Designing a minibinder for an archaeal DjlA N-terminal domain protein

We began with a helical minibinder of 88 residues, its third helix lying along the target and its first helix touching only at the edge. The target was a co-chaperone DjlA N-terminal domain-containing protein from Archaea, possibly just one domain of it. Every structure and effect you will meet here was predicted by computer and judged at the interface, and none was measured.

The target sequence: MKFLFPNPVNQLSLEERKAHAELMVIIASIDGELVQEELAIIESMMGISMLHPEMRVDIRNMLTHPSNFDEVVSSLSGEGLKIALRDGALVAAVDGNYDKKELKILKSLAKLAGIDNKELSELFEWVEETWKQYKISDSILSIDQIS

The starting binder: SEEEERRIRRVIKAFKELKRKAEERVEKAPLKELKKLKKEIEKEFDELLEKAKKLVEDPERVERAYKKHLKDVNIFTSFRSMIKEVRQ

This is the structural model for those sequences.
């Protein structure tokens, strides 16, 4: 989420916060090409997670050399997996290019976190509604570049 | 000119209406038809873009409207695809 609202990721250990950021990179880069919107979200997530500068360099290097999914998720607690699922769903929404690989990753996270398909679909509806509300505010304020 | 501004506004309104109709179609479509429907919608946007560029002196504003509204439809379609797949 691009908001300034508190993000529970900061309640996780530093190791888990790094794994969370690594997972966002895996999700954003699964279809090969990163767009500037995805990069901006990853940078925002690293800042929200208060990662050390050296960890941020490691995460940026993953943009060309992704880590193994199973290895990354092994560092996350049950709560960490739920936080990663929510934030991963938001990352997947950014590029507007549905890919079955992204959904497969999100389904795998949901299974590991004990989240069933009903809950997962409710999360996706929430992400979609959040995206719609954000666009409404742009329209109200005439922020879009089309007059 | 005032006439050019009116033409551009009409074109932008047409893209907004095409987006609205596309989103309705995506909402109602079964999952198995979404891939084909996405291609049909992209073709309709491309056709509107080609017509619109012939009607205006400044194609950049038309091209920006095309990109913005098509991106919005693609994001919406991605959400509907994921939701429909999870629910089946």
């Amino acid at each position: 989420m691009k908001f300034l609202f508190p993000n529970p990721v900061n309640q996780l250990s530093l190791e888990e916060r790094k794994a969370h950021a690594e997972l966002m990179v895996i999700i954003a880069s699964i279809d090969g090409e990163l767009v500037q919107e995805e990069l901006a979200i990853i940078e925002s997530m690293m800042g929200i997670s208060m990662l050390h500068p050296e960890m941020r360099v490691d995460i940026r290097n993953m943009l060309t050399h992704p880590s193994n999914f199973d290895e990354v998720v092994s560092s996350l607690s049950g709560e960490g997996l739920k936080i990663a699922l929510r934030d991963g769903a938001l990352v997947a929404a950014v590029d507007g290019n549905y890919d079955k690989k992204e959904l497969k990753i999100l389904k795998s996270l949901a299974k590991l976190a004990g989240i069933d398909n009903k809950e997962l679909s409710e999360l996706f509806e929430w992400v979609e509604e959040t995206w719609k509300q954000y666009k409404i505010s742009d329209s109200i304020l005439s922020i879009d570049q089309i007059s | 000119s005032e006439e050019e501004e009116r033409r551009i506004r009409r074109v932008i309104k047409a893209f907004k209406e095409l987006k609205r109709k596309a989103e309705e179609r995506v909402e109602k479509a079964p999952l198995k038809e979404l891939k084909k429907l996405k291609k049909e919608i992209e073709k309709e946007f491309d056709e509107l873009l080609e017509k619109a560029k012939k009607l205006v002196e400044d194609p950049e504003r038309v091209e920006r409207a095309y990109k913005k509204h098509l991106k919005d439809v693609n994001i919406f379609t991605s959400f509907r695809s994921m939701i429909k797949e999870v629910r089946q």

In the middle of the interface, the binder's Ile75, Phe79, Met82, Ile83 and Val86 faced a largely nonpolar surface that included the target's Tyr98, Leu103, Phe124 and Trp131. Around them, the binder's Lys71, Asp72, Arg80 and Arg87 formed salt bridges with the target's Glu37, Lys135, Glu128 and Glu125, respectively. Each candidate made its changes to the best binder so far, which I will call the baseline.

1. Predicted binding affinity following I12V and F76W turned out essentially unchanged, so the starting design remained the baseline. On the binder's first helix, the shorter Val12 lost touch with the target's Ile146. On the third, Trp76 lay against the target's Glu128 and Lys132 just as phenylalanine had, so the larger ring found no new partner.

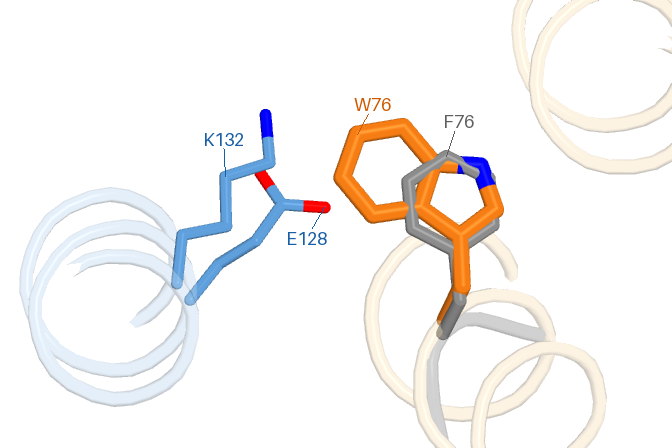
F76W beside the target's Glu128 and Lys132, with the old side chain in gray, the new one in orange and the target's residues in blue. Each close-up shows one of several predicted models, with close polar atoms joined by dashes; the text goes by what most predictions agree on, which may be fewer bonds.

2. In silico, F79D with V86I sharply lowered affinity for the target, and we kept neither change. The candidate could not be placed reliably, so its contacts were unknown. The binder's Phe79 had nestled among the target's Ala93, Val127, Glu128 and Trp131. An aspartate there would bring negative charge into greasy surroundings beside a glutamate, which made it a likelier culprit than the modest enlargement of Val86.

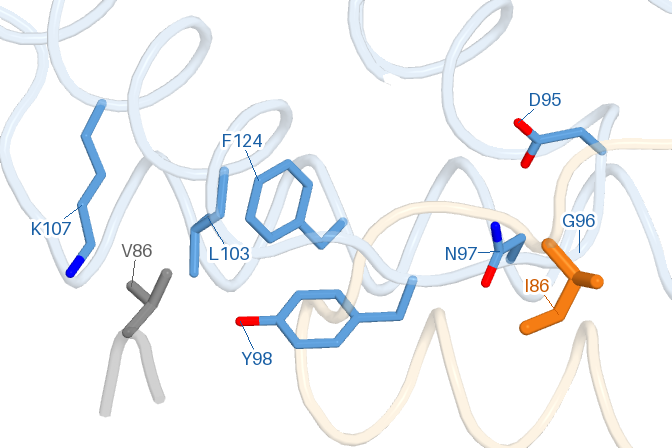
V86I, with the candidate laid onto the baseline's pose, shown with the target's Tyr98, Leu103, Lys107 and Phe124.

3. For the candidate with I83V and R87Y, predicted affinity declined steeply, and the baseline stood. Again no trustworthy arrangement emerged. The binder's Ile83 had rested on the target's Phe124 and Glu125, while its Arg87 paired with that same glutamate. Valine offers less surface and tyrosine has no positive charge, so either change could have loosened this end of the helix.

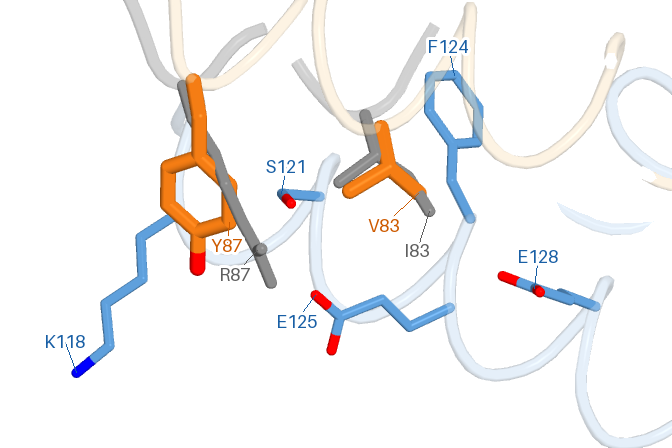
I83V and R87Y near the target's Ser121, Phe124 and Glu125.

4. Computed affinity after R80K and V86I came out about the same, and neither was carried forward. The binder's Lys80 preserved the salt bridge to the target's Glu128. Its Ile86 kept valine's neighbors, the target's Asn117, Leu120, Ser121 and Phe124, and also reached Leu103. Since isoleucine was tolerated here, the trouble in candidate 2 probably came from F79D.

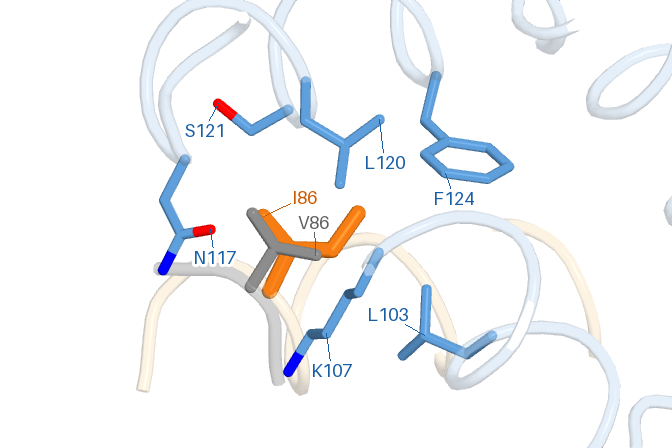
V86I among the target's Leu103, Asn117, Leu120, Ser121 and Phe124.

5. I75S and R80E together were expected to lower affinity, and both were dropped. The docking was too uncertain to read contacts from, leaving only chemistry to guide us. Serine removed the nonpolar bulk that the binder's Ile75 had set against the target's Gly96 and Trp131. Glutamate put a negative charge where arginine had attracted the target's Glu128.

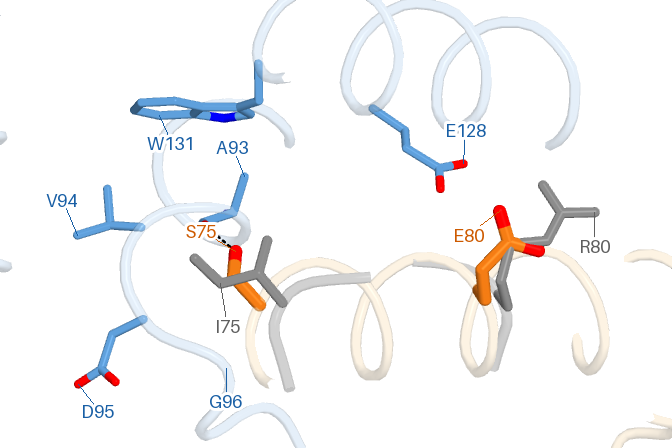
I75S and R80E with the target's Gly96, Glu128 and Trp131.

6. With M82I and E85M, modelled affinity declined, so the baseline stayed. The binder's Ile82 met the same target residues as methionine had: Tyr98, Leu103 and Phe124. Met85, however, gave up glutamate's hydrogen bond to the target's Tyr98 and only grazed Leu103. That lost bond was a plausible cost, though the stiffer, branched side chain at 82 may also have fitted less well.

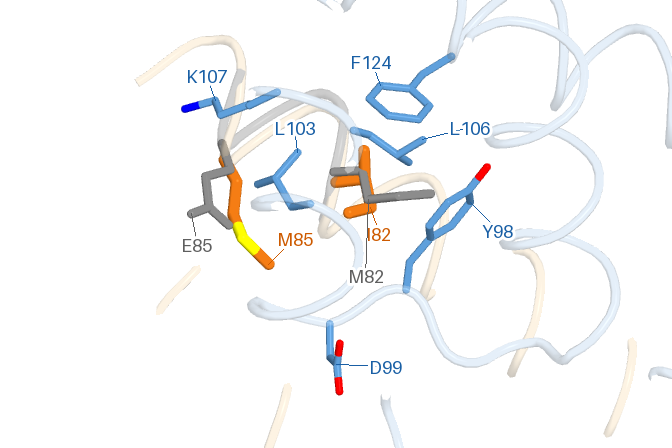
M82I and E85M beside the target's Tyr98, Leu103 and Phe124.

7. Predicted affinity following K68S and F76M turned out higher, and this candidate became the baseline. The binder's Lys68 had touched the target's Asp144 and Ile146 but sat close to Lys135, another positive charge. Serine removed that pairing. Met76 only brushed the target's Glu128, where phenylalanine had leaned on Glu128 and Lys132. Meanwhile, the binder's Lys71 gained a hydrogen bond to the backbone of the target's Val94. Less repulsion and a resettled helix could explain the gain, but we could not divide the credit.

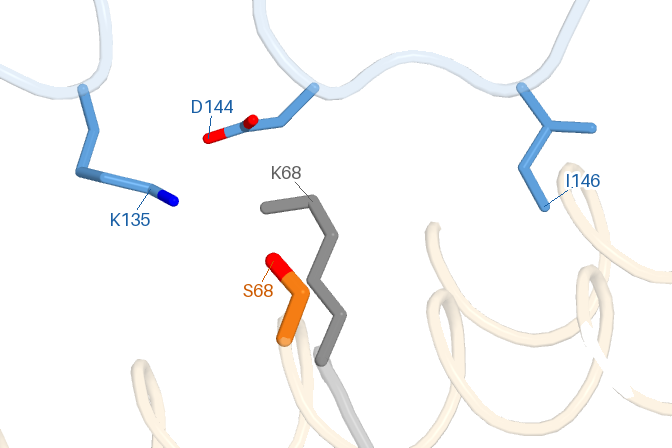
K68S near the target's Lys135, Asp144 and Ile146.

8. In silico, D72G with E85K lowered affinity, and we set both aside. The binder's Asp72 had a hydrogen bond to the target's Trp131 and a salt bridge to Lys135. Glycine supplied neither, and it also tends to destabilize helices. Lys85 retained the contacts with the target's Tyr98 and Leu103 despite its reversed charge, so the visible loss was at position 72.

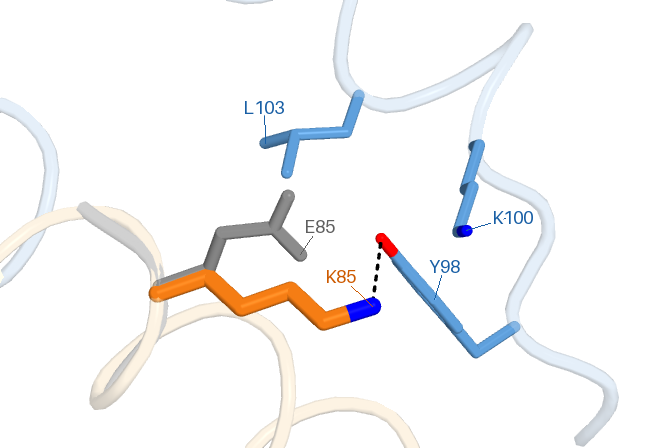
E85K beside the target's Tyr98, Lys100 and Leu103.

9. For the E5W and D72N candidate, predicted affinity declined, leaving the baseline in place. Position 5, on the binder's first helix, made no lasting contact with the target before or after. Asn72, nearly aspartate's shape but uncharged, scarcely reached the target's Trp131 and Lys135. Together with the glycine result, this suggested that the negative charge mattered.

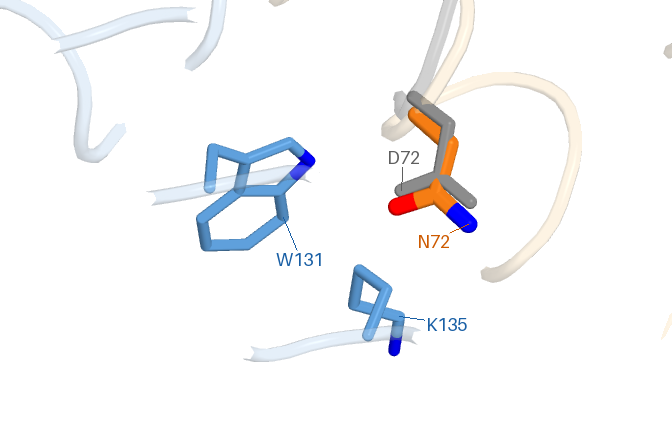
D72N facing the target's Trp131 and Lys135.

10. Modelled affinity after I75A and R87K was lower, and neither change was kept. The binder's Ala75 still touched the target's Trp131 but no longer Gly96, and the nearby Ser78 lost its hydrogen bonds to the target's backbone. Lys87 held the salt bridge to the target's Glu125 but lacked arginine's hydrogen bond to Ser121. Either site could have contributed.

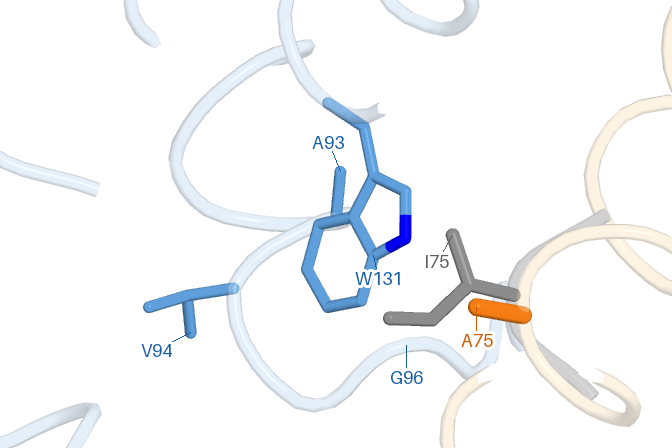
I75A with the target's Ala93, Val94, Gly96 and Trp131.

11. I75V and S78A were expected to raise affinity, and both entered the baseline. The binder's Val75 stayed against the target's Trp131 and traded Gly96 for Ala93. Ala78 gave up serine's hydrogen bonds to the backbone of the target's Gly96 and Tyr98, resting instead against Asn97 and Tyr98. Notice that predicted binding improved without those bonds. Perhaps compact nonpolar side chains sat more snugly by this loop, and alanine also favors a helix.

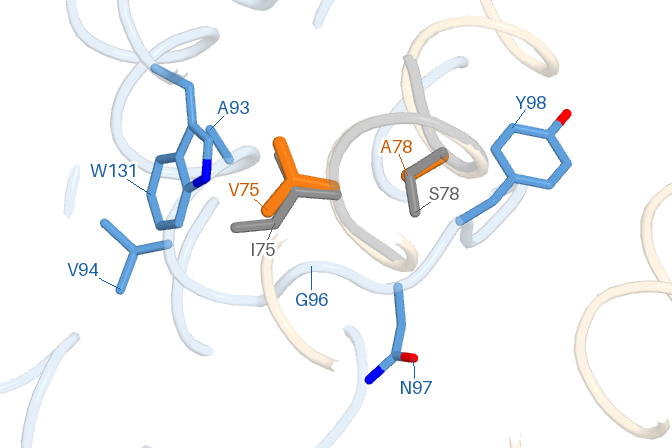
S78A and I75V alongside the target's Ala93, Gly96, Asn97, Tyr98 and Trp131.

12. With R80Q and E85D, computed affinity improved, and we carried both forward. The binder's Gln80 replaced the salt bridge to the target's Glu128 with a hydrogen bond, and removed a positive charge that had been near the target's Lys132. Asp85 kept the hydrogen bond to the target's Tyr98 and gained a salt bridge to Lys107. The binder's Lys38, on the second helix, also bonded to the backbone of the target's Gly96. Better matched charges were a reasonable explanation, though neither change was tested alone.

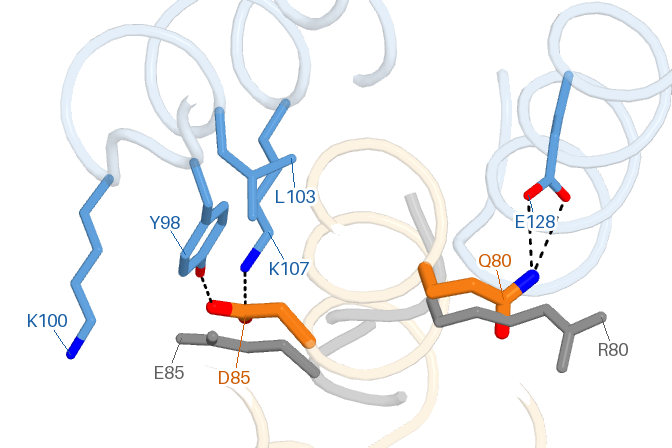
E85D and R80Q with the target's Tyr98, Leu103, Lys107 and Glu128.

13. Predicted affinity following S68A and D85P turned out much lower, so the baseline held. No dependable structure of the complex emerged. The binder's Ser68 had only skimmed the target's Ile146, whereas Asp85 had engaged Tyr98, Leu103 and Lys107. Proline was the stronger suspect, since it cannot make those polar interactions and disrupts a helix's backbone hydrogen bonding.

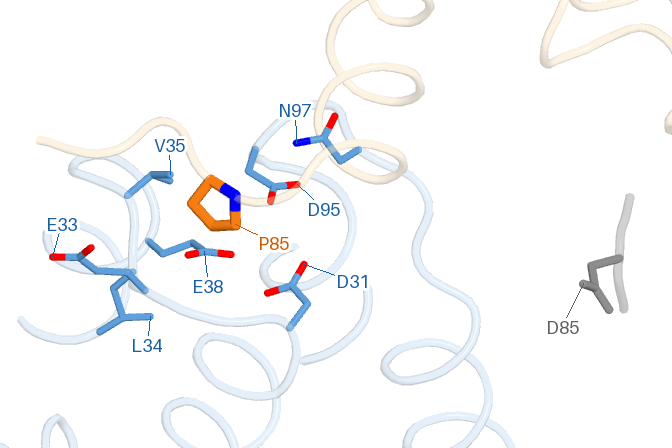
D85P, with the candidate laid onto the baseline's pose, shown with the target's Asp31, Glu33, Leu34, Asp95 and Asn97.

14. In silico, A78R with I83V greatly reduced affinity, and both were discarded. The contacts did not explain this well. The binder's Arg78 gained hydrogen bonds to the backbone of the target's Ala92 and Asn97 and a salt bridge to Glu102, while Val83 still met Phe124 and Glu125. Arginine may have crowded the space alanine had occupied, and the binder's Lys38 did lose its bond to the target's Gly96.

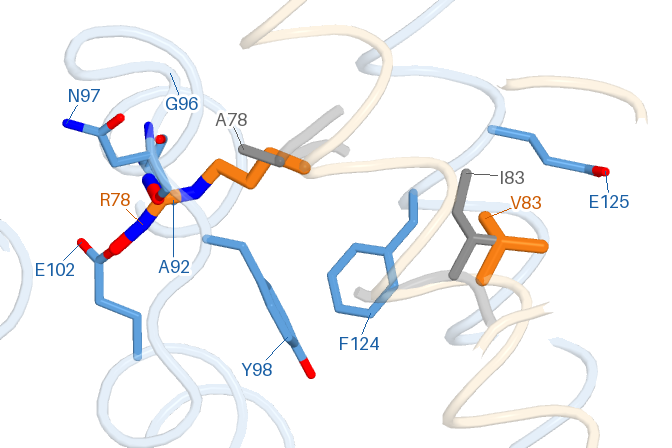
A78R and I83V with the target's Ala92, Asn97, Glu102, Phe124 and Glu125.

15. For the I12F and F79R candidate, modelled affinity fell a long way, and the baseline stayed. At the edge, the binder's Phe12 added the target's Ser147 to its contact with Ile146. At the center, Arg79 kept the target's Val127, Glu128 and Trp131 but lost Leu90 and Ala93, which phenylalanine had reached. As with aspartate, a charge seemed ill suited to this hydrophobic pocket.

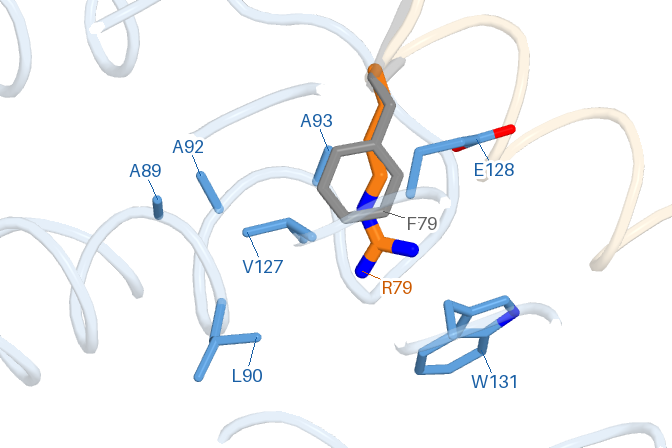
F79R among the target's Leu90, Ala93, Val127, Glu128 and Trp131.

16. Computed affinity after F79V and S81L was lower, and we kept neither. The binder's Leu81 lay against the target's Tyr98, as serine had. Val79 touched the target's Phe124 and Glu128 but lost Leu90, Ala93, Val127 and Trp131. Being nonpolar was apparently not enough, and the pocket seemed to need the ring's size too.

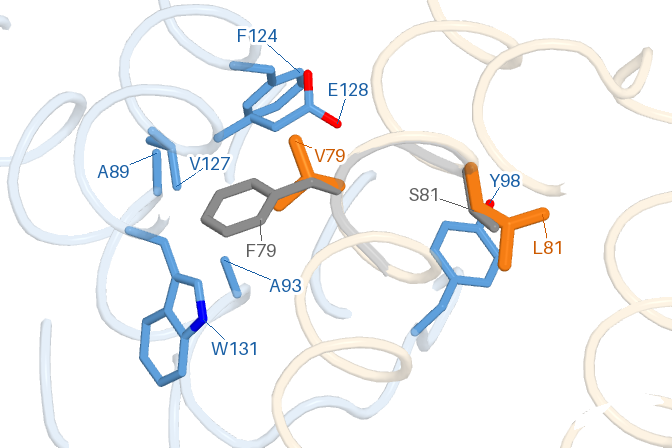
F79V and S81L with the target's Ala93, Tyr98, Phe124, Val127 and Trp131.

17. I12V and I83V were expected to lower affinity, and the baseline was retained. The binder's Val12 still touched the target's Ile146, and Val83 still touched Phe124 and Glu125, but Phe79 lost contact with the target's Trp131. I12V had looked harmless in candidate 1, whereas every candidate carrying I83V had fared worse. That pointed, without proof, to a need for isoleucine's extra bulk at 83.

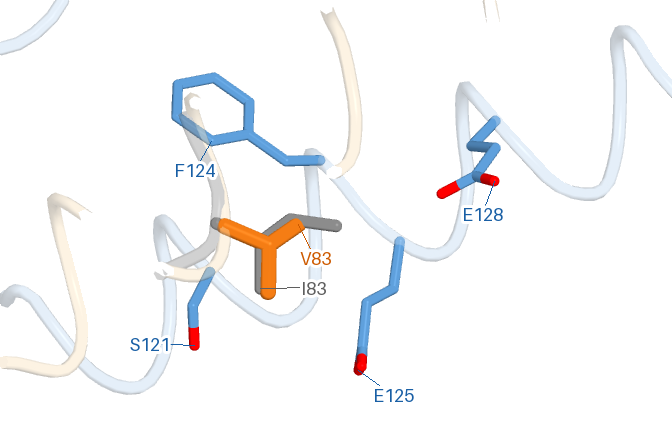
I83V beside the target's Ser121, Phe124, Glu125 and Glu128.

18. With K38Q and R61T, predicted affinity held roughly steady, and the baseline did not change. The binder's Gln38 kept lysine's hydrogen bond to the backbone of the target's Gly96 but lost the one to Asn97. Thr61, early in the third helix, bonded to the target's Gln145, where arginine had only brushed Ile146. The loss and gain may have canceled, or both may have mattered little.

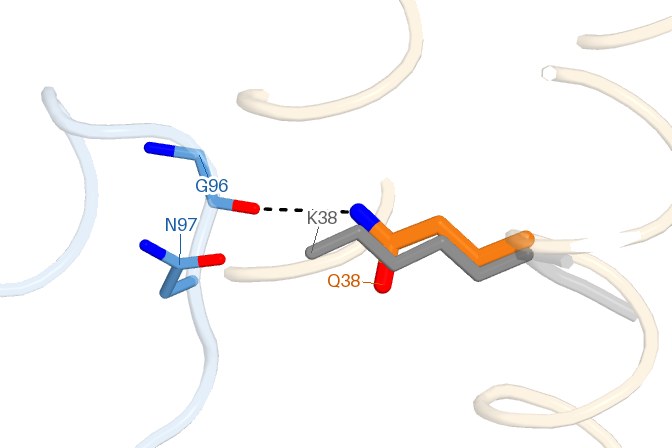
K38Q next to the target's Gly96 and Asn97.

19. Predicted affinity following M82S and R87K turned out far lower, and both were rejected. The binder's small, polar Ser82 stayed by the target's Tyr98 and Phe124 but no longer reached Leu103. Lys87 again lacked the hydrogen bond to the target's Ser121, and the binder's Lys38 and Lys71 lost their hydrogen bonds to the target. The drop exceeded that of the earlier R87K candidate, hinting that methionine's nonpolar bulk mattered.

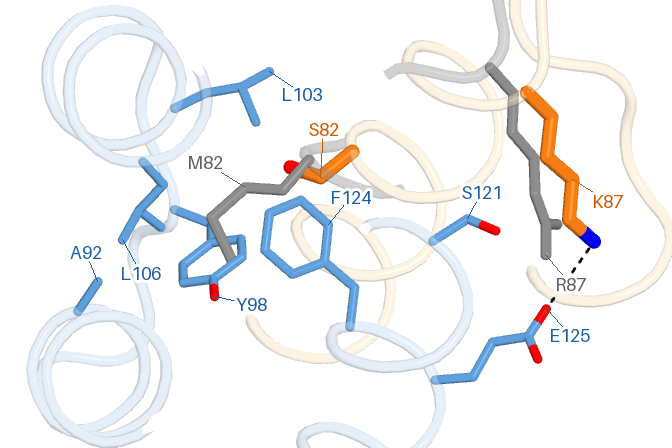
M82S and R87K with the target's Tyr98, Leu103, Ser121, Phe124 and Glu125.

The best design overall was candidate 12, which carried K68S, I75V, F76M, S78A, R80Q and E85D. It was predicted to bind far better than the starting design, with a confidently modelled interface.

Its sequence: SEEEERRIRRVIKAFKELKRKAEERVEKAPLKELKKLKKEIEKEFDELLEKAKKLVEDPERVERAYKSHLKDVNVMTAFQSMIKDVRQ

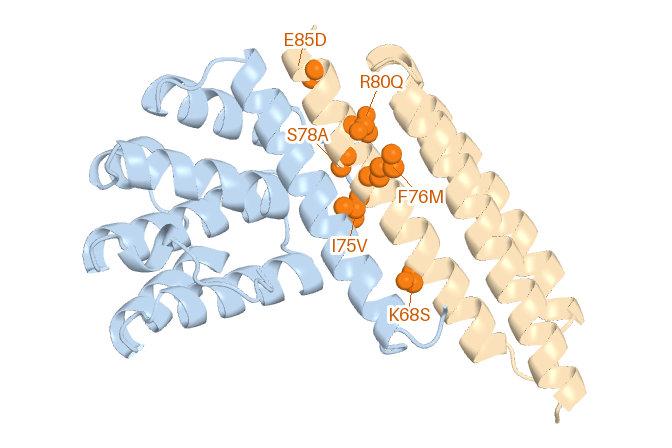
The whole final complex, with the target in pale blue, the binder in pale orange and the side chains that differ from the start as orange spheres.

So what did this target want? Bearing in mind that changes always came in pairs, the predictions favored a nonpolar core along the binder's third helix. Phe79 filled the pocket formed by the target's Leu90, Ala93, Val127 and Trp131, while the binder's Met82, Ile83 and valine or isoleucine at 86 gathered around the target's Phe124. Beside the target's Gly96 loop, compact side chains did best, with valine at binder position 75 and alanine at 78.

Around that core, the predictions favored well-matched polar partners: aspartate at binder position 72 for the target's Lys135, aspartate at 85 for Tyr98 and Lys107, arginine at 87 for Ser121 and Glu125, and glutamine at 80 for Glu128. The binder's Lys71 kept its salt bridge to the target's Glu37, though it was never varied, and positions 12, 38, 61 and 76 appeared more forgiving.

The predictions argued against charge or a small side chain at binder position 79, shrinking 82 or 83, going smaller than valine at 75, and removing the charge at 72. They also disfavored arginine at 78, glutamate at 80, proline at 85, and lysine at 68 beside the target's own Lys135.